# A nanobody against Agromyces ketohydroxyglutarate aldolase

We start with a nanobody that has no settled place on its target, ketohydroxyglutarate aldolase from Agromyces: the prediction cannot say with confidence how it sits. Every structure and outcome here is a computed view of the interface, with nothing measured at the bench.

The target sequence: MSEPDAPGGRRVHVTVTGRGVDDALADLRDAGLEVDEALRGLGIVTGRAAPDAVERMRGLPGVTVEPEDQVQLPPPDAPVQ

The starting nanobody: EVQLVESGGGLVQAGDSLRLSCTASGRIDSTDVRAWFRQAPGKEREFVSVIDQARNATDYADSVRGRFSISADSAKNTVYLQMNSLKPEDTAVYYCAVIARRNGHVNLLPSRVAHWGQGTQVTVSS

Predicted structure:
Amino acid sequence: MSEPDAPGGRRVHVTVTGRGVDDALADLRDAGLEVDEALRGLGIVTGRAAPDAVERMRGLPGVTVEPEDQVQLPPPDAPVQ
Amino acid sequence: EVQLVESGGGLVQAGDSLRLSCTASGRIDSTDVRAWFRQAPGKEREFVSVIDQARNATDYADSVRGRFSISADSAKNTVYLQMNSLKPEDTAVYYCAVIARRNGHVNLLPSRVAHWGQGTQVTVSS
């Protein structure tokens, strides 16, 4: 069985395109997103989601999800040092 | 090799105002965005405000909306955060950030920030 995340899951960044942010928020919450911020002018929603919820959100139209992985997303394995 | 220098932090009382500045040295892509984050002791660094000059857009975390205002002076390569009606829960180190636009999108996760400033302490006593 996969490792359960902590309550609330991991930080995620959601970009909403081609639809209204408020409309996407309903779908995102239904998929399991705990919303932290909704930045309507930028088409961005941030929050926390368990891995299952991330997979559900990726199936939503007009939604691109980037979880804050266990590592930084800049050049892999190249932390600033 | 962009360097970001914050200033304007300090100790104030609840209800006071402060204005933070962040001046960049070096080249910042005109499509990159500038943002403020903050980190209270024992907490994760959290988003505060963003200004996207290329799209003439600003936005704020809900906790500061209506009290904080972000602006920019392109000629001075400087962004500002006007913080009004400060509360003790605003106490934190405030960091300015440059966030690269990738594929036309901006990602506000702290792990995606291209450049951080060194931070300026803001302390709000009750």
């Amino acid at each position: 069985m996969s490792e359960p995340d902590a309550p609330g899951g991991r930080r995620v960044h959601v970009t909403v395109t081609g639809r209204g942010v408020d409309d996407a928020l309903a779908d995102l919450r239904d998929a399991g997103l705990e919303v932290d911020e909704a930045l309507r002018g930028l088409g961005i929603v941030t929050g926390r989601a368990a891995p299952d919820a991330v997979e559900r959100m990726r199936g939503l139209p007009g939604v691109t999800v980037e979880p804050e992985d266990q590592v930084q997303l800049p050049p892999p394995d190249a932390p600033v040092q | 090799e962009v360097q970001l220098v914050e200033s304007g932090g300090g100790l104030v009382q609840a209800g006071d105002s402060l204005r933070l500045s962040c001046t960049a040295s070096g080249r910042i892509d005109s499509t990159d965005v500038r943002a403020w984050f903050r980190q209270a002791p024992g907490k994760e660094r959290e988003f505060v405000s963003v200004i996207d000059q290329a799209r003439n857009a600003t936005d704020y975390a809900d906790s500061v909306r209506g009290r904080f205002s972000i602006s920019a002076d392109s000629a001075k390569n400087t962004v500002y955060l006007q913080m009004n009606s400060l509360k003790p829960e605003d106490t934190a180190v405030y960091y300015c950030a440059v966030i690269a636009r990738r594929n036309g999108h901006v990602n506000l996760l702290p792990s995606r920030v291209a450049h951080w400033g060194q931070g300026t302490q803001v302390t709000v006593s009750s």

Numbering runs sequentially along each chain, without an antibody scheme. All replacements are in the nanobody, and each variant builds on the best so far, the working design.

## The patch around target His13

We change aspartate 29 to serine and leucine 109 to tryptophan, and the variant comes out far ahead in the prediction. A definite pose appears, with Trp109 in CDR3 lying against the target's Arg11, Val12, His13, Glu66, Pro67 and Glu68. Ser29 in CDR1 has no lasting contact, so the broad ring is the likelier cause, though neither replacement is tested alone. Both carry forward.

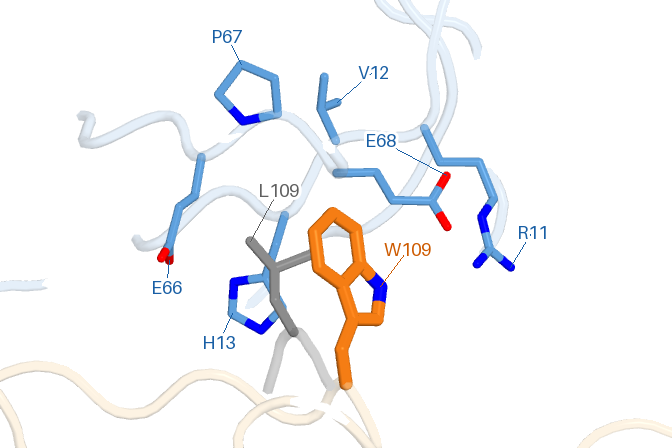
Leucine 109 to tryptophan, with the old side chain gray, the new one orange, and target Arg11, Val12, His13 and Glu66 through Glu68 blue. The close-ups each come from a single predicted structure, whose polar contacts are dashed; the discussion ignores those that don't recur across predictions.

Next come asparagine 103 to aspartate, valine 106 to isoleucine and tryptophan 109 to phenylalanine, which together come out ahead. Where asparagine had no steady partner, Asp103 meets target Pro74 and hydrogen-bonds through its backbone to target Asp77, despite their like charges. Ile106 turns valine's glancing contacts into a steady one with target Ile44, while Phe109 keeps much of tryptophan's patch. The credit is shared, and all three enter the working design.

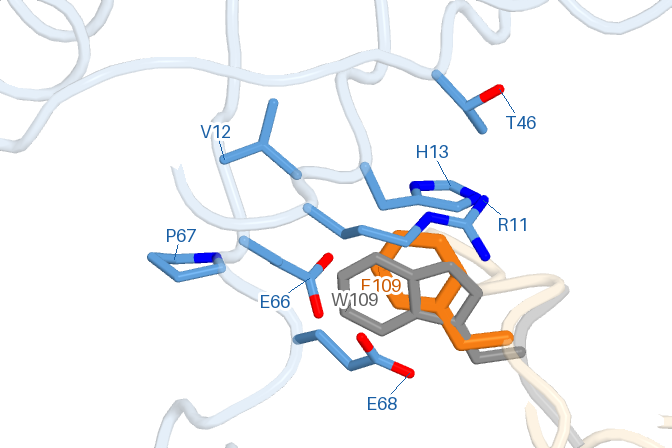
Tryptophan 109 to phenylalanine, beside target Arg11, Val12, His13 and Glu68.

Changing arginine 27 to lysine and asparagine 107 to histidine puts the variant far behind. Position 27 only gives up a faint touch on target Gln81, and His107 keeps asparagine's contact with target His13 and hydrogen bond to Glu66. These local contacts explain little, but farther along CDR3, Arg102 loses its hydrogen bond to target Pro74 and its contact with Pro76.

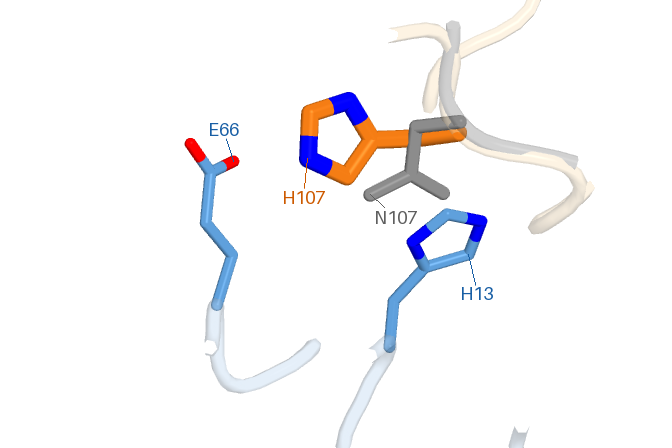
Asparagine 107 to histidine, with target His13 and Glu66.

With histidine 105 to tyrosine and asparagine 107 to serine, the prediction falls far behind. Tyr105 still rests on target Thr15, and Ser107 still bonds to target Glu66 but no longer lies against His13. Binder Glu44 gains a salt bridge to target Arg11, which apparently cannot offset Arg101 and Arg102 losing their hydrogen bonds to the target's proline-rich loop, around Pro74 to Asp77.

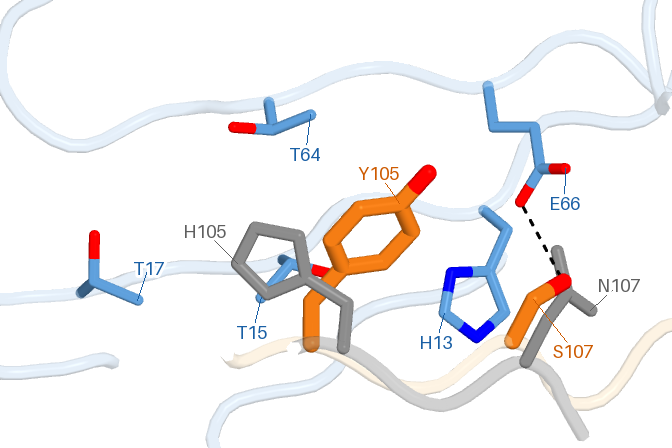
Histidine 105 to tyrosine and asparagine 107 to serine, near target His13, Thr15 and Glu66.

## The CDR3 arginines and the target's proline-rich loop

Now we take arginine 102 to glutamine and phenylalanine 109 to tryptophan, and land far behind. Arg102 lay along target Leu73, Pro74 and Pro76 and bonded to the Pro74 backbone; glutamine holds none of this, and the pose moves. Since tryptophan covers the same residues as phenylalanine, suspicion falls mainly on losing the arginine.

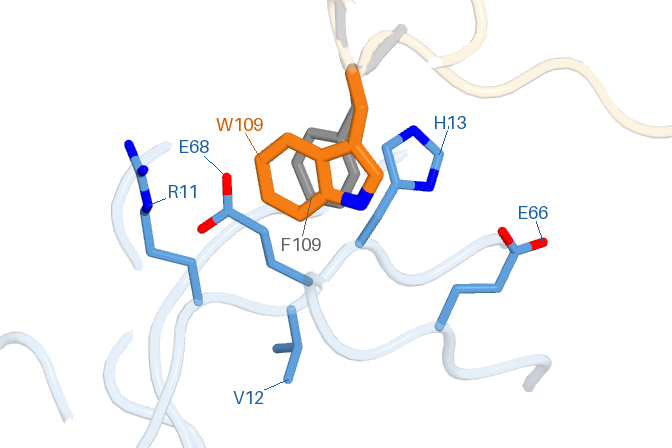
Phenylalanine 109 to tryptophan near target Arg11, His13 and Glu68, with the old binder laid onto the new pose.

A variant combining arginine 101 to asparagine, asparagine 107 to valine and phenylalanine 109 to tyrosine comes out far behind. Position 101 loses its backbone pairing with target Asp77. Valine has no polar group to bond with target Glu66, and Tyr109 bonds to the target's Glu68 backbone while leaving Arg11, Val12 and His13. The nanobody shifts, and any of these losses could contribute.

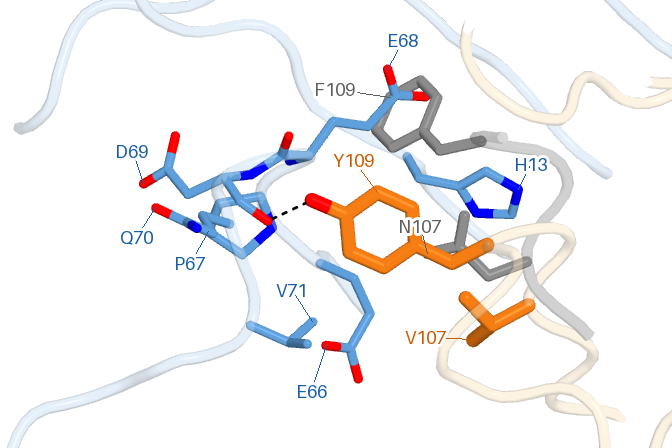
Phenylalanine 109 to tyrosine and asparagine 107 to valine, with target His13, Glu66 and Glu68.

What about arginine 102 to leucine, glycine 104 to lysine and arginine 112 to tyrosine? The prediction places them far behind. Leu102 lets go of the target loop, and Lys104 lacks glycine's backbone bond to Asp77 there. Tyr112 keeps the bond to the target's Pro67 backbone and trades Leu73 for Gln70, but a neutral ring cannot replace the salt bridge to Glu66.

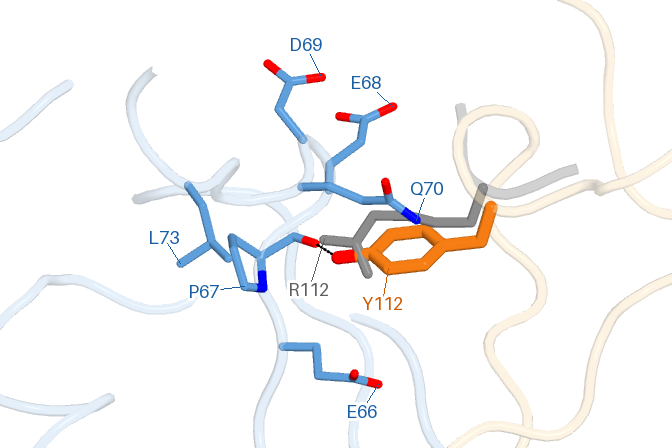
Arginine 112 to tyrosine, among target Glu66, Pro67, Gln70 and Leu73.

Pairing arginine 27 to phenylalanine with arginine 102 to serine leaves us far behind. Neither new residue holds the target, and the binder's Arg101 and Asp103 lose their backbone bonds to target Asp77. Arg27 only grazed the target, so the likely lesson is that Arg102's long side chain steadies its neighbours on the loop.

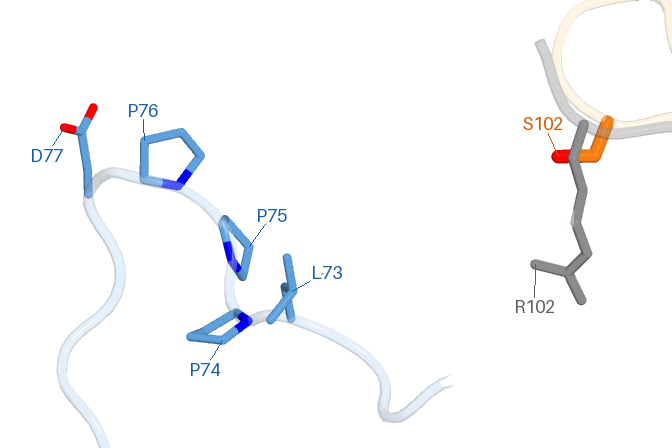
Arginine 102 to serine, beside target Leu73 through Asp77.

We try arginine 101 to lysine with arginine 112 to histidine, and the variant trails by a wide margin. Lysine preserves the charge but loses the backbone pairing with target Asp77, while histidine gives up arginine's hold on target Glu66, Pro67 and Leu73. The pose changes, and even the untouched Arg102 comes away from the target's prolines.

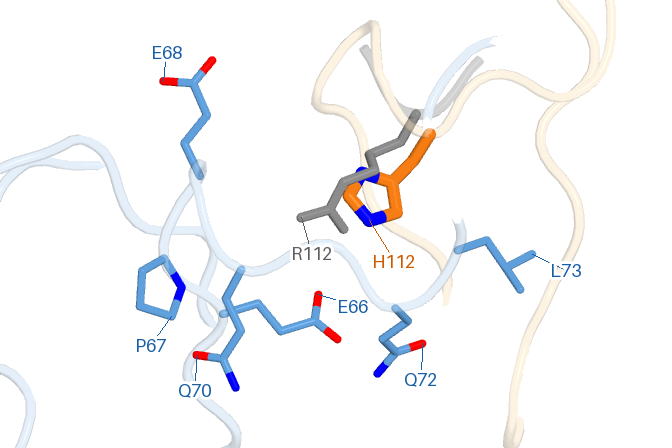
Arginine 112 to histidine, facing target Glu66, Pro67, Glu68 and Leu73.

## CDR3 across the target's strands and loop

We try valine 33 to alanine with histidine 105 to leucine, and the variant comes out ahead in the prediction. Histidine touched target Thr15; leucine reaches both Thr15 and Thr64, plausibly because its nonpolar branches suit threonine methyl groups. Binder Phe109 also picks up target Thr46. Position 33 has no steady contact before or after, though an indirect effect is possible. Both replacements join the working design.

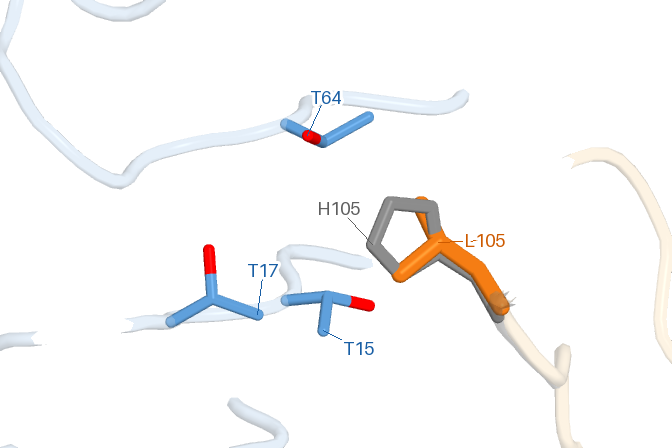
Histidine 105 to leucine, with target Thr15, Thr17 and Thr64.

Taking aspartate 103 to asparagine and phenylalanine 109 to aspartate drops the variant far behind. Asn103 removes a negative charge near target Asp77, yet loses the loop contacts. Asp109 bonds to the target's Asp69 backbone but abandons most of the ring's patch and brings its charge close to Glu68. Lost surface and repulsion may both underlie the altered pose.

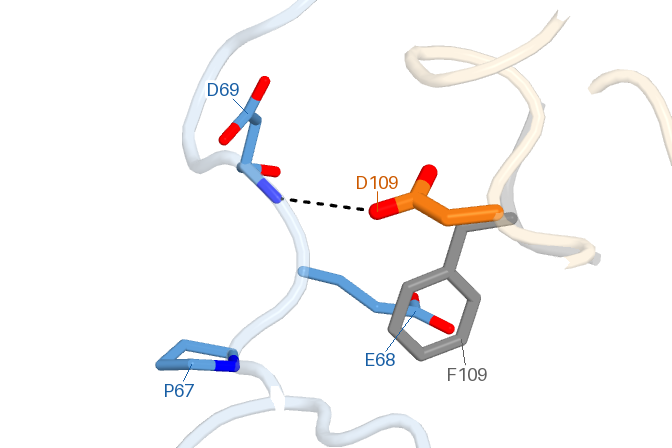
Phenylalanine 109 to aspartate near target Pro67, Glu68 and Asp69, with the old binder laid onto the new pose.

For arginine 102 to leucine with phenylalanine 109 to arginine, the result is far behind. No reliable pose remains, so we have no new contacts to read. The old residues held the target's loop and its His13 patch respectively, and disturbing both probably leaves too little to position CDR3.

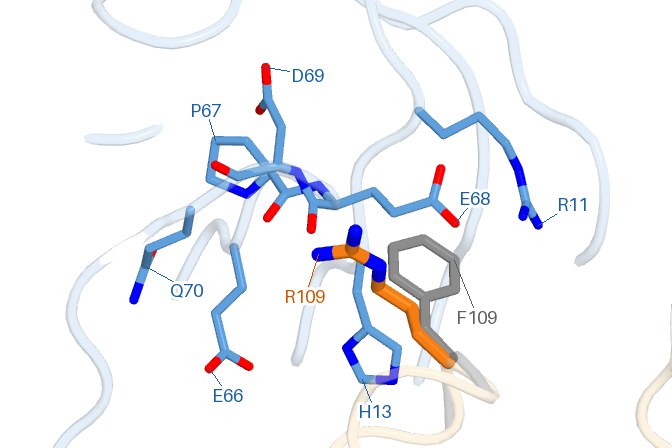
Phenylalanine 109 to arginine near target Arg11, His13 and Glu68, with the variant laid onto the earlier pose.

Arginine 101 to methionine and arginine 102 to histidine together finish far behind. Both positions lose the target loop, the nanobody moves, and its Asp103 parts from target Pro74 and Asp77. This stretch of CDR3 appears to engage and release as a unit.

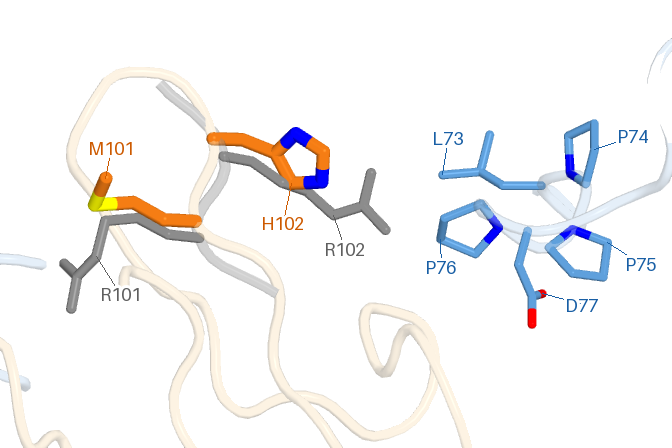
Arginine 101 to methionine and arginine 102 to histidine, along target Leu73 through Asp77.

## Target Leu39 to Ile44 and the neighbouring patch

Now consider alanine 57 to valine, isoleucine 106 to valine and leucine 108 to tyrosine, which come out far behind. Ala57 only brushed target Gly41 and Leu42, whereas Ile106 and Leu108 both leaned on target Ile44. The variant has no dependable pose. Valine at 106 allowed one earlier, so crowding by Tyr108 or Val57 is a reasonable guess, but only that.

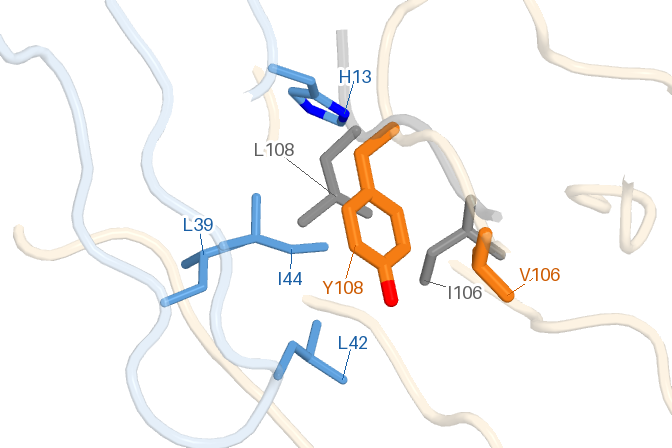
Leucine 108 to tyrosine and isoleucine 106 to valine, with target His13, Leu39, Leu42 and Ile44.

When we change arginine 101 to leucine, arginine 102 to serine and phenylalanine 109 to isoleucine, the prediction is far behind. In the displaced pose, positions 101 and 102 no longer hold the loop. Ile109 touches target His13, Glu66 and Glu68 but misses Arg11, Val12 and Thr46, suggesting that a branched chain covers this patch less fully than phenylalanine.

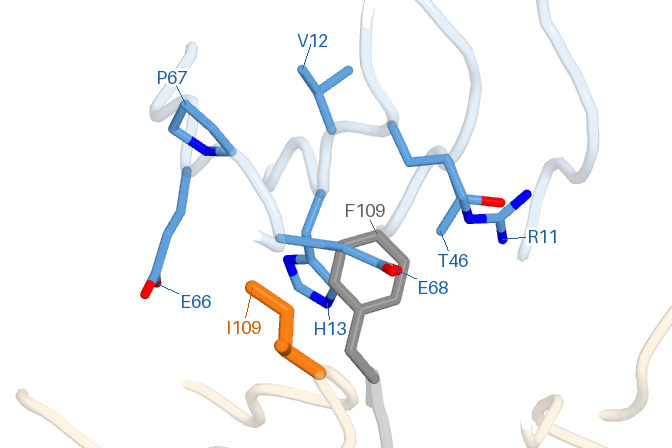
Phenylalanine 109 to isoleucine, among target Arg11, Val12, His13, Thr46, Glu66 and Glu68.

The combination of aspartate 59 to methionine, aspartate 103 to tyrosine and leucine 105 to asparagine ends up far behind. Asp59 in CDR2 hydrogen-bonded to the target backbone at Arg40, Gly41 and Leu42, a job suited to a carboxylate and hardly to methionine. The other replacements alter residues that held the target's loop and threonines, and without a trustworthy pose we cannot divide the blame.

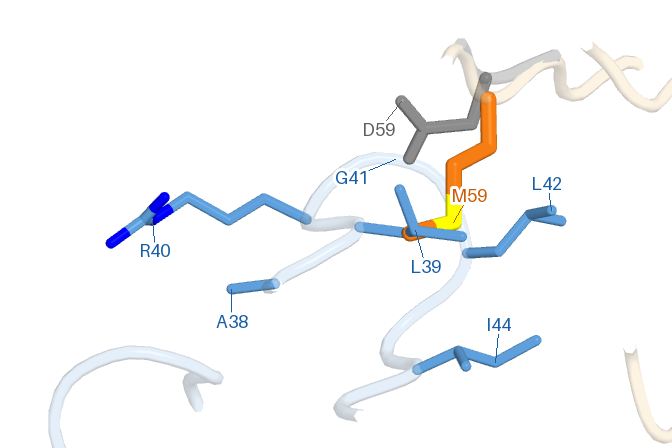
Aspartate 59 to methionine near target Leu39 through Leu42, with the variant laid onto the earlier pose.

With aspartate 103 to histidine, leucine 108 to valine and serine 111 to proline, we come out far behind. His103 keeps the backbone bond to target Asp77 but loses Pro74. Val108 keeps its backbone bond to target His13 while trading Ile44 for Leu39, and Pro111 loses serine's light touch on target Glu68. These modest changes do not clearly explain so large a drop.

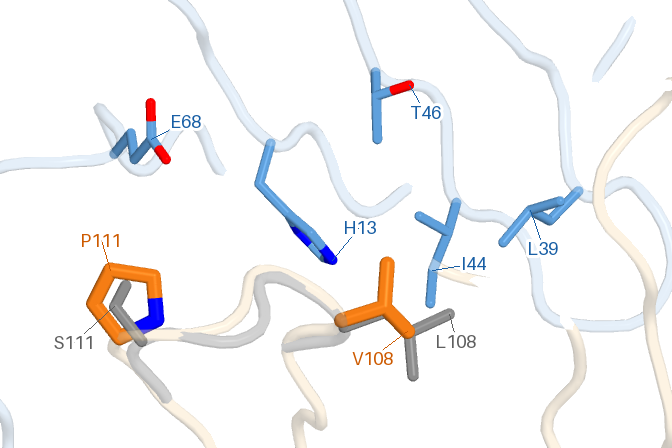
Leucine 108 to valine and serine 111 to proline, near target His13, Leu39, Ile44 and Glu68.

Aspartate 59 to glycine, alongside asparagine 107 to tyrosine, falls far behind in the prediction. Without the carboxylate, position 59 loses its hydrogen bonds and merely skims target Leu39 and Leu42. Tyr107 touches target His13 and Glu66 but lacks asparagine's hydrogen bond. The nanobody repositions and loses bonds to the proline-rich loop, so the original polar side chains may help keep it aligned.

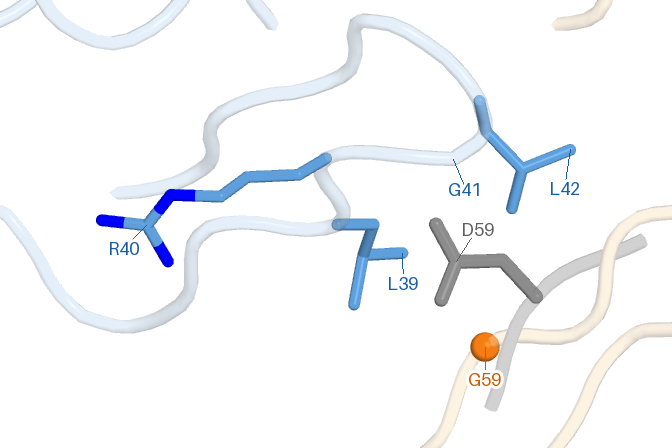
Aspartate 59 to glycine, beside target Leu39, Arg40, Gly41 and Leu42.

We change arginine 102 to glutamine and phenylalanine 109 to serine, and the variant comes out far behind. Gln102 fails to hold the target's prolines, and of phenylalanine's partners the small serine retains only target Glu68. The pose slips, and the binder's Arg101 and Asp103 lose their bonds to target Asp77, consistent with weakened support at both patches.

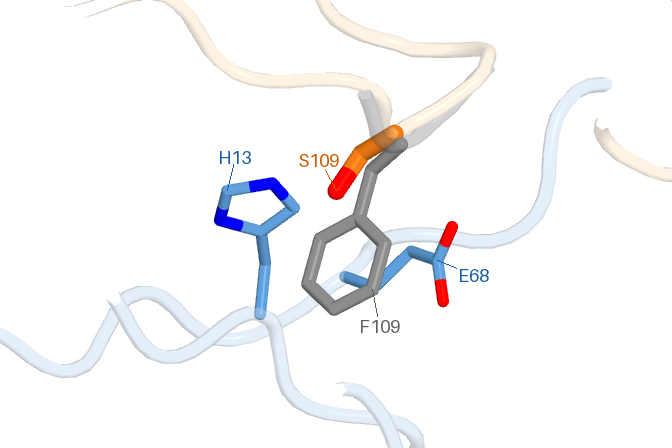
Phenylalanine 109 to serine near target His13 and Glu68, with the old binder laid onto the new pose.

## The whole interface

The best design overall is the working design carrying Ser29, Ala33, Asp103, Leu105, Ile106 and Phe109. It comes out far ahead of the start, with a confidently predicted interface.

Its sequence: EVQLVESGGGLVQAGDSLRLSCTASGRISSTDARAWFRQAPGKEREFVSVIDQARNATDYADSVRGRFSISADSAKNTVYLQMNSLKPEDTAVYYCAVIARRDGLINLFPSRVAHWGQGTQVTVSS

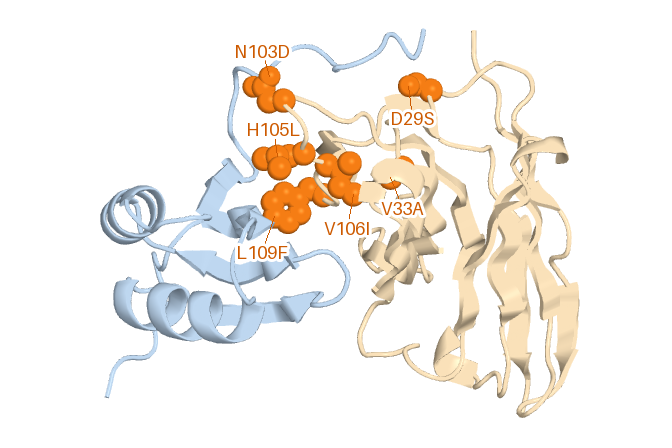
The final complex, with the target pale blue, the binder pale orange and side chains that differ from the start as orange spheres.

So what does this target want? The predictions favor a CDR3 that holds the strands and the proline-rich loop together, although grouped replacements make each position's role an inference. On the strands, they favor phenylalanine at 109 across the target's His13 patch, leucine at 105 on target Thr15 and Thr64, and the aliphatic Ile106 and Leu108 against target Ile44. The target's Glu66 takes a hydrogen bond from the small amide of Asn107 and a salt bridge from Arg112.

On the loop, they favor Arg102 stretched along target Pro74 and Pro76, with the backbones of Arg101, Asp103 and Gly104 bonding to target Asp77. Outside CDR3, Asp59 supplies a carboxylate for the target backbone from Arg40 to Leu42, while binder Phe47 and Val50 cover target Leu39 and Leu42.

The predictions argue against replacing the CDR3 arginines, Asn107 or Asp59, and against small or charged side chains at 109. Above all, they disfavor gaining a contact elsewhere at the cost of the hold on the target's loop from Pro74 to Asp77.